A glutamate closes the target's chain, and as the last residue it offers two negative charges, one on its side chain and one on the terminus. It belongs to a DUF7660 domain-containing protein from Actinomycetes, although the sequence used here may be only one domain of it.

The target: MELEDRAGNVRTRQDLAELLGLLAQDCAQHGDEWENPTLERYLEAMAAWVASMASLYRNRGQEPPESPSWELCARMLLAARNYE

The starting binder, a 123-residue nanobody: QVQLQESGGGLVQAGGSLRLSCTASGRRLSRYLIGWFRQAPGKEREFVATVLMSDGSTDYADSVKGRFTISRDNAKNTVYLQMNSLKPEDTAVYYCAAAHRRPTRSIEAFYYWGQGTQVTVSS

Every structure and every change in binding below was computed, and none was measured. A script chose the substitutions, always making them on the best design so far. Numbering runs sequentially along each chain, with no antibody scheme, and CDR1 and CDR3 are two of the nanobody's binding loops.

## Round 1: Two tyrosines

Following p.Tyr32Phe in CDR1 and p.Tyr111Val in CDR3, predicted binding to the target was reduced. The first removed a hydroxyl, and the second traded a ring for a small branched side chain. Neither the starting design nor this variant could be placed reliably on the target, so contacts could not explain the loss.

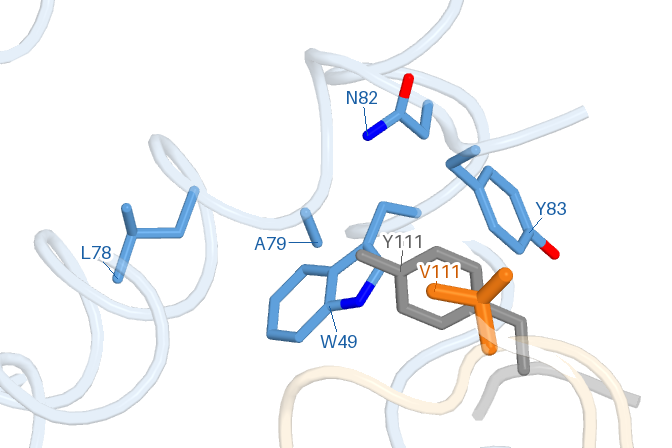
The p.Tyr111Val substitution, with the old side chain in gray, the new one in orange, and target residues Trp49, Leu78, Ala79, Asn82 and Tyr83 in blue. In every panel, a dashed line is a polar contact in that particular model; only those that persist from model to model count as bonds in the text.

## Round 2: Moving a positive charge

Should p.Arg102Trp and p.Ala109Lys be adopted, the prediction ran, the target would be held more weakly. Together they moved a positive charge along CDR3 and left a bulky ring at its old position. The binding geometry remained uncertain, and the starting design stayed.

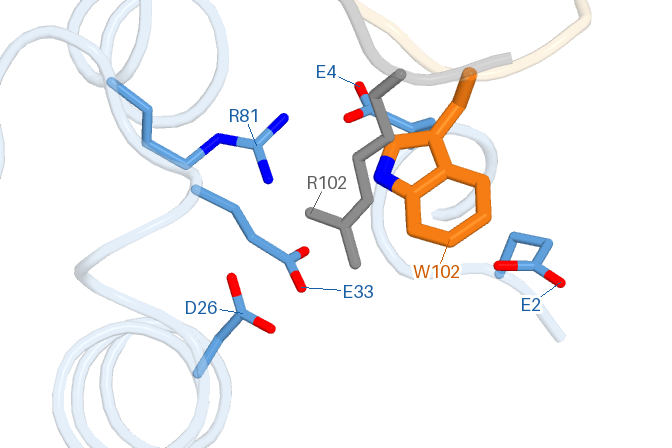
The p.Arg102Trp substitution with target Glu2, Glu4, Asp26, Glu33 and Arg81.

## Round 3: Smaller side chains

In the presence of p.Arg28Thr and p.Ala109Gly, modelled binding appeared about the same. CDR1 lost a charge, while CDR3 lost a methyl group and gained backbone freedom. With no dependable pose, this said little about either position, and the pair was not kept.

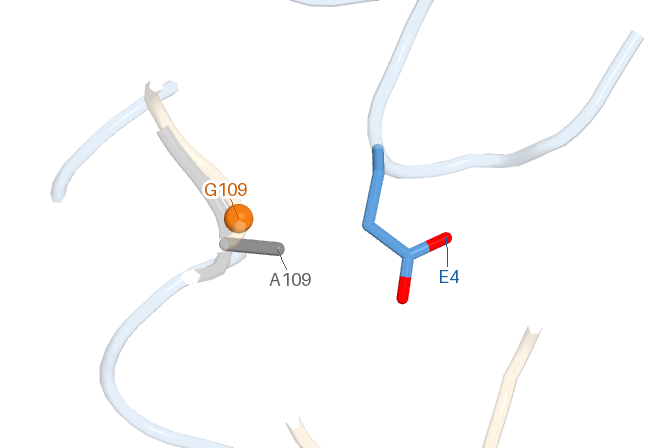
The p.Ala109Gly substitution with target Glu4.

## Round 4: Rings in CDR3

The thing to know about p.Ala109Tyr and p.Tyr112Phe is that they weakened the predicted interaction. One added a large ring to CDR3 and the other stripped a hydroxyl from an existing ring. The complex was too uncertain to show why this hurt, and both were dropped.

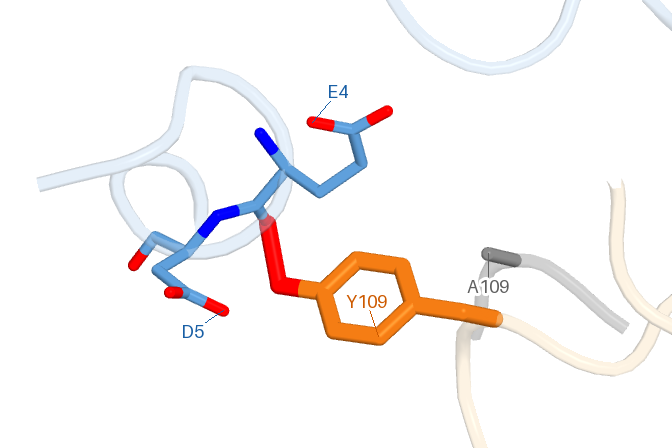
The p.Ala109Tyr substitution with target Glu4 and Asp5.

## Round 5: A more negative loop

In comparison to the best design so far, the binder carrying p.Arg102Ile and p.Ser106Asp showed a loss of predicted affinity. Both made CDR3 more negative, which may have suited this acidic target poorly, though there was no trustworthy pose to support that idea.

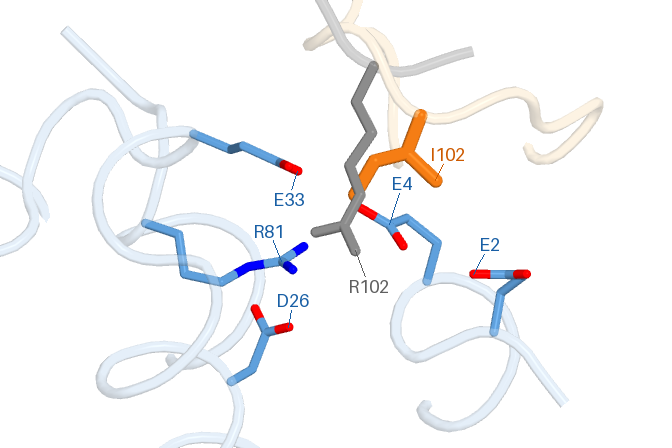
The p.Arg102Ile substitution with target Glu2, Glu4, Asp26, Glu33 and Arg81.

## Round 6: Neighbouring tyrosines

The outcome of p.Tyr111Phe and p.Tyr112Asn was a less stable modelled complex. One CDR3 tyrosine lost its hydroxyl, and its neighbour became a short amide. The nanobody still had no clear placement, leaving the cause unknown.

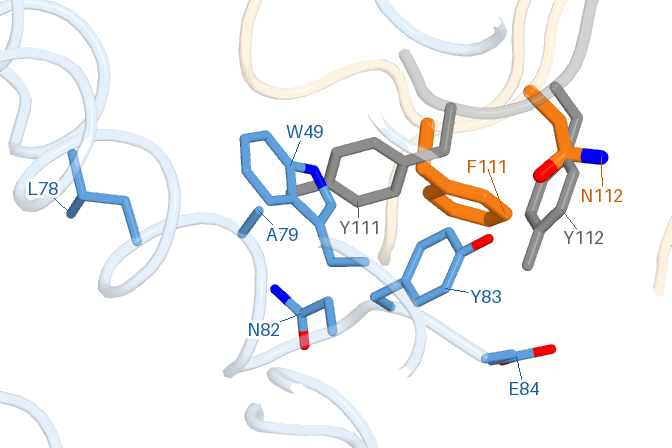
The p.Tyr111Phe and p.Tyr112Asn substitutions with target Trp49, Leu78, Ala79, Asn82, Tyr83 and Glu84.

## Round 7: A ring and an acid

Following p.Ser106Phe and p.Tyr112Glu, computed binding was reduced. In CDR3, a small polar residue became a hydrophobic ring and a tyrosine became an acid. No reliable contacts were available to separate their effects.

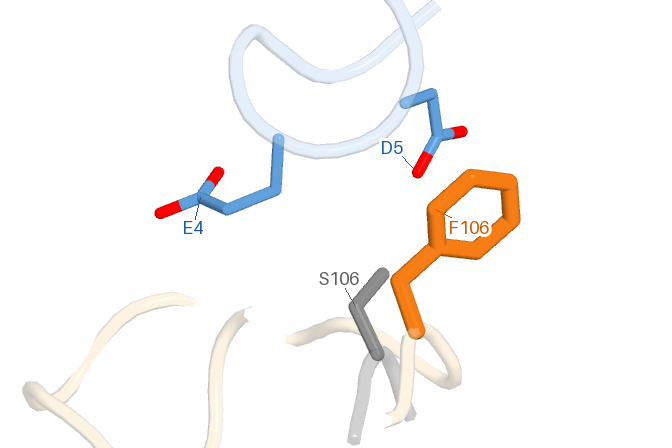
The p.Ser106Phe substitution with target Glu4 and Asp5.

## Round 8: Trading a ring between loops

Were p.Arg27Phe and p.Tyr112Thr adopted, the target was expected to be held more weakly. CDR1 exchanged a charge for a ring, while CDR3 gave up a ring for a small polar side chain. The pose was again unresolved, and the starting sequence remained the best design so far.

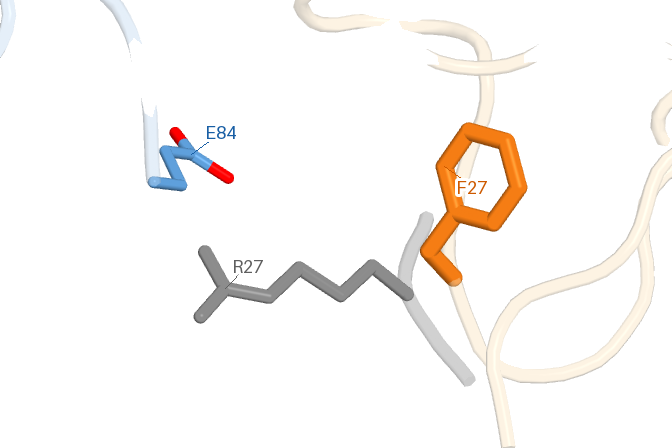
The p.Arg27Phe substitution with target Glu84.

## Round 9: Two charges in CDR1

In the presence of p.Ser30Asp and p.Tyr32Arg, predicted binding appeared enhanced. The nanobody now took up a credible position, in which its Arg32 formed a salt bridge with Glu84, the target's terminal residue. Arginine offers a long reach and a positive charge that tyrosine lacks.

The binder's Asp30 made no consistent contact with the target. That made Arg32 the likelier contributor, although the two were not tested separately. Both were carried forward.

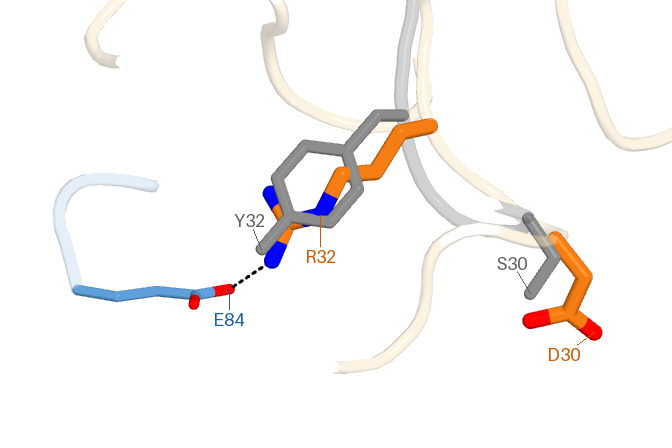
The p.Tyr32Arg and p.Ser30Asp substitutions with target Glu84.

## Round 10: Histidine and glutamine

The thing to know about p.Arg102His and p.Thr104Gln is that they weakened the computed interaction. In CDR3, Arg102 had formed salt bridges with target Asp26 and Glu33, despite lying near the like charge of target Arg81. The binder's Thr104 had only grazed target Glu2.

Histidine is shorter than arginine and mostly neutral, so it probably could not sustain those bridges. The variant had no reliable pose in which to check, and it was set aside.

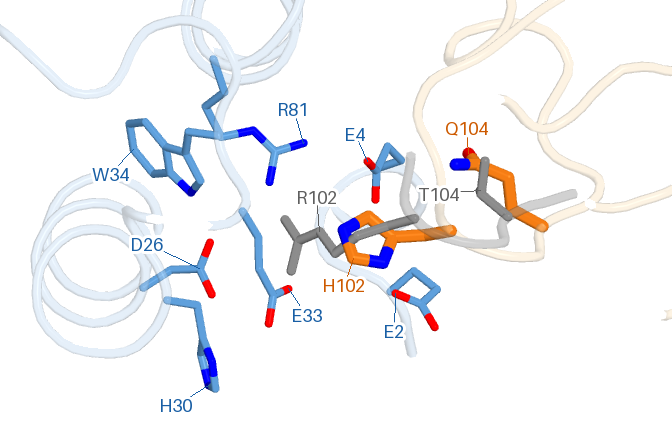
The p.Arg102His and p.Thr104Gln substitutions with target Glu2, Glu4, Asp26, His30, Glu33, Trp34 and Arg81.

## Round 11: Both ends of CDR3

In comparison to the best design so far, the binder carrying p.His100Thr and p.Tyr112His showed a loss of modelled affinity. Beforehand, His100 had rested against target Asn82, and Tyr112 had just brushed target Glu84. Threonine may have been too short to replace the histidine ring, but the new geometry was too doubtful to tell. Neither substitution was kept.

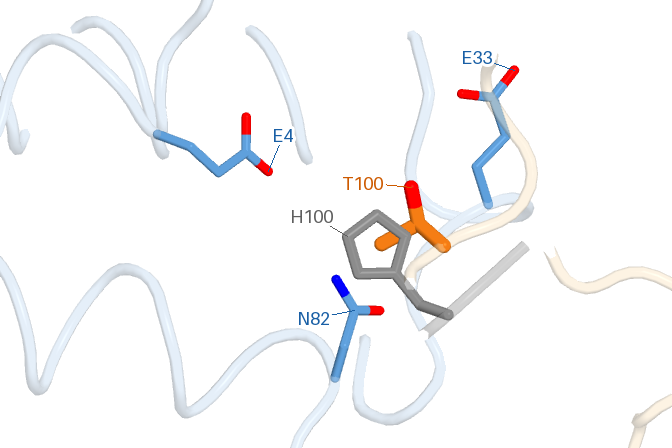
The p.His100Thr substitution with target Glu4, Glu33 and Asn82.

## Round 12: Serine and arginine

The outcome of p.Pro103Ser and p.Tyr112Arg was a greatly destabilized predicted complex, with no well-defined pose. The binder's Pro103 and Tyr112 had made only glancing contact with target Glu2 and Glu84, respectively, which did not explain so large a loss. A change in the shape of CDR3 was one possibility. The round 9 design stayed.

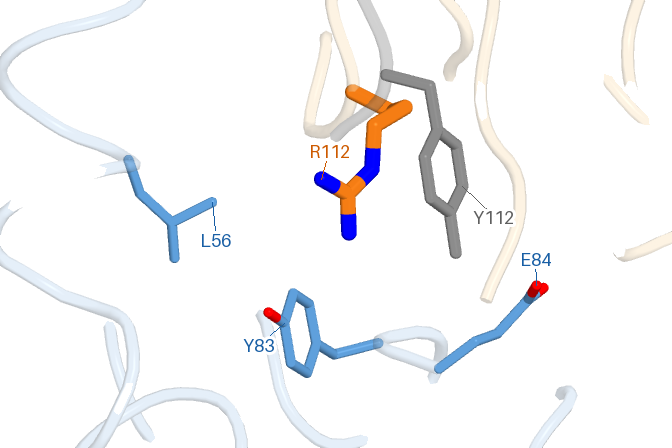
The p.Tyr112Arg substitution with target Leu56, Tyr83 and Glu84.

## Round 13: The middle of CDR3

Following p.Ser106Asn and p.Glu108Tyr, predicted binding was greatly enhanced. The binder's Asn106 retained the hydrogen bond that serine had made to target Asp5 and added packing against target Glu4.

At binder position 108, glutamate had lain against target Arg60 and Arg75, forming a salt bridge with the latter. Tyrosine gave up that bridge but still packed against both arginines, and it also reached target Tyr57 and hydrogen-bonded to target Gln62. A broad ring with a polar tip plausibly suited this patch better than a simple opposite charge, though Asn106 may have shared the credit.

Elsewhere, the binder's Tyr111 lost a hydrogen bond to the backbone of target Ala79. Both substitutions were carried forward.

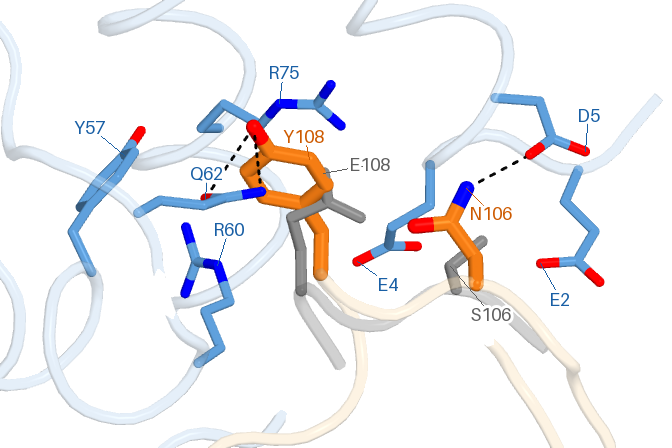
The p.Glu108Tyr and p.Ser106Asn substitutions with target Glu2, Glu4, Asp5, Tyr57, Arg60, Gln62 and Arg75.

## Round 14: Positions 32 and 108

Should p.Arg32Tyr and p.Tyr108Glu be adopted, the prediction said, the target would be held far more weakly. These returns to the starting residues removed both the charge that paired with target Glu84 and the ring that lay against target Tyr57, Arg60 and Arg75. The nanobody no longer had a convincing placement. This suggested that at least one of the binder's Arg32 and Tyr108 mattered a great deal, and both were retained.

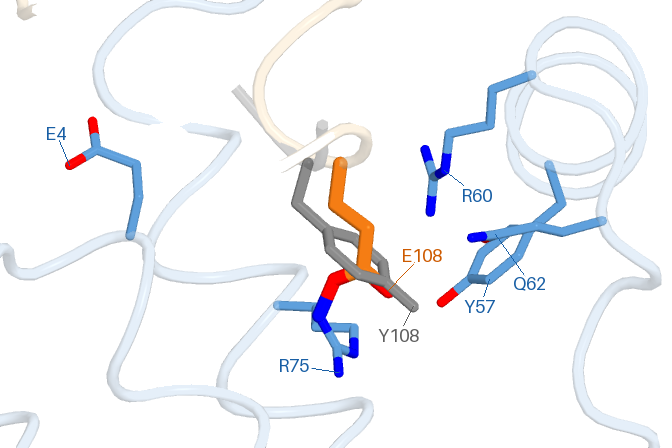
The p.Tyr108Glu substitution with target Glu4, Tyr57, Arg60, Gln62 and Arg75.

## Round 15: Alanine and methionine

In the presence of p.Pro103Ala and p.Tyr111Met, computed binding appeared enhanced. In CDR3, Ala103 gave up the proline's faint touch on target Glu2. The binder's Tyr111 had packed against target Ala79, Asn82 and Tyr83, and methionine kept the contacts with Ala79 and Tyr83.

A flexible hydrophobic chain may have fitted there more comfortably than a rigid ring. The binder's Arg28 also ceased to sit near target Arg41, possibly easing a repulsion. The contacts did not settle which substitution helped, and both were carried forward.

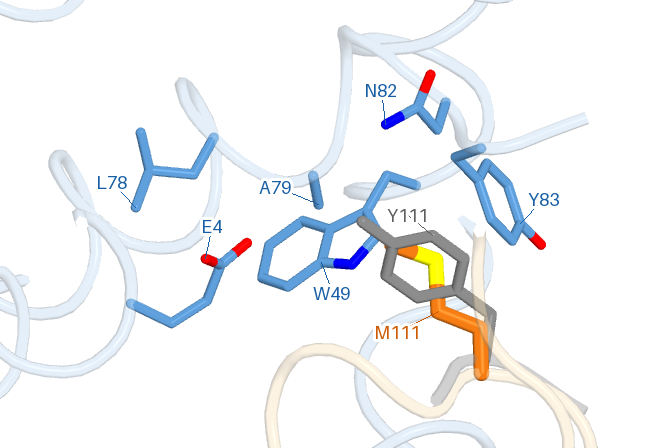
The p.Tyr111Met substitution with target Glu4, Trp49, Leu78, Ala79, Asn82 and Tyr83.

## Round 16: Two hydrophobic residues

The thing to know about p.Arg101Phe and p.Tyr108Leu is that they sharply weakened the predicted interaction. In CDR3, Arg101 had formed a salt bridge with target Glu35 and a hydrogen bond to the backbone of target Glu33, and a phenylalanine side chain can make neither. Leucine lacked both the flat ring that had met the target's Tyr57, Arg60 and Arg75 and a hydroxyl for target Gln62. Either loss could have contributed, but the variant's pose was unreliable. Both substitutions were discarded.

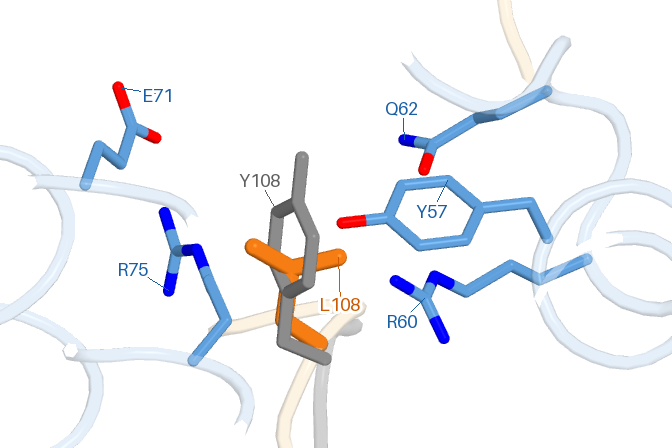
The p.Tyr108Leu substitution with target Tyr57, Arg60, Gln62, Glu71 and Arg75.

## Round 17: Two aromatic residues

The outcome of p.Arg101Tyr and p.Tyr108Trp was a much less stable modelled complex. The binder's Tyr101 packed against target Glu33 and hydrogen-bonded to target Glu35, but the arginine's salt bridge and backbone hydrogen bond were gone. Its Trp108 still lay against target Tyr57, Arg60 and Arg75, and now touched target Gln62 without a hydrogen bond.

Elsewhere, the binder's Arg32 gained a salt bridge with target Glu35, and its Phe110 backbone gained a hydrogen bond to target Arg60, while framework Trp113 lost contact with target Asn59. The new contacts apparently did not make up for the lost ones, although the cost could not be pinned on either substitution. Neither was kept.

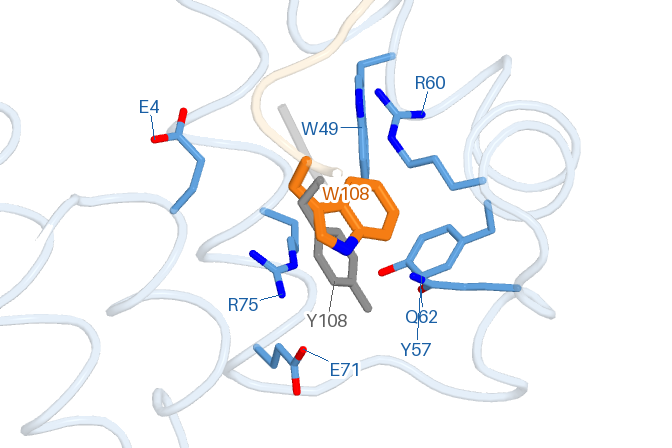
The p.Tyr108Trp substitution with target Glu4, Trp49, Tyr57, Arg60, Gln62, Glu71 and Arg75.

## What this target wants

The best design overall came from round 15 and carried p.Ser30Asp, p.Tyr32Arg, p.Pro103Ala, p.Ser106Asn, p.Glu108Tyr and p.Tyr111Met. It was predicted to bind far better than the start, with a confidently modelled interface.

Its sequence: QVQLQESGGGLVQAGGSLRLSCTASGRRLDRRLIGWFRQAPGKEREFVATVLMSDGSTDYADSVKGRFTISRDNAKNTVYLQMNSLKPEDTAVYYCAAAHRRATRNIYAFMYWGQGTQVTVSS

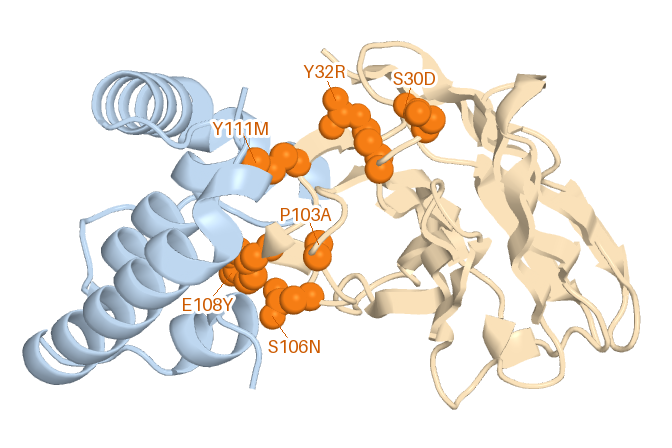
The whole final complex, with the target in pale blue, the binder in pale orange, and side chains that differ from the start as orange spheres.

The predictions favor a binder that meets the target's acidic residues with arginines. In the final model, binder Arg32 paired with target Glu84, binder Arg28 and Arg101 with target Glu35, and binder Arg102 with target Asp26 and Glu33. Beside them, the binder's His100 hydrogen-bonded to the backbone of target Glu33 and packed against target Glu35 and Asn82.

At the target's patch of Tyr57, Arg60, Gln62 and Arg75, they favor tyrosine at binder position 108, where it can both pack and hydrogen-bond. The binder's Ile107 and framework Arg45 and Trp113 added packing around target Arg60. The predictions also favor a small, neutral polar residue such as asparagine at 106, facing target Glu4 and Asp5, and a flexible hydrophobic one such as methionine at 111, against target Ala79 and Tyr83.

They argue against removing the binder's arginines at 32, 101 or 102, shortening its His100, or putting glutamate, leucine or tryptophan at 108. Every variant that replaced the binder's Tyr112 also fared worse, despite that residue's slight contact. Since all substitutions came in pairs, each preference at a single position remains an inference.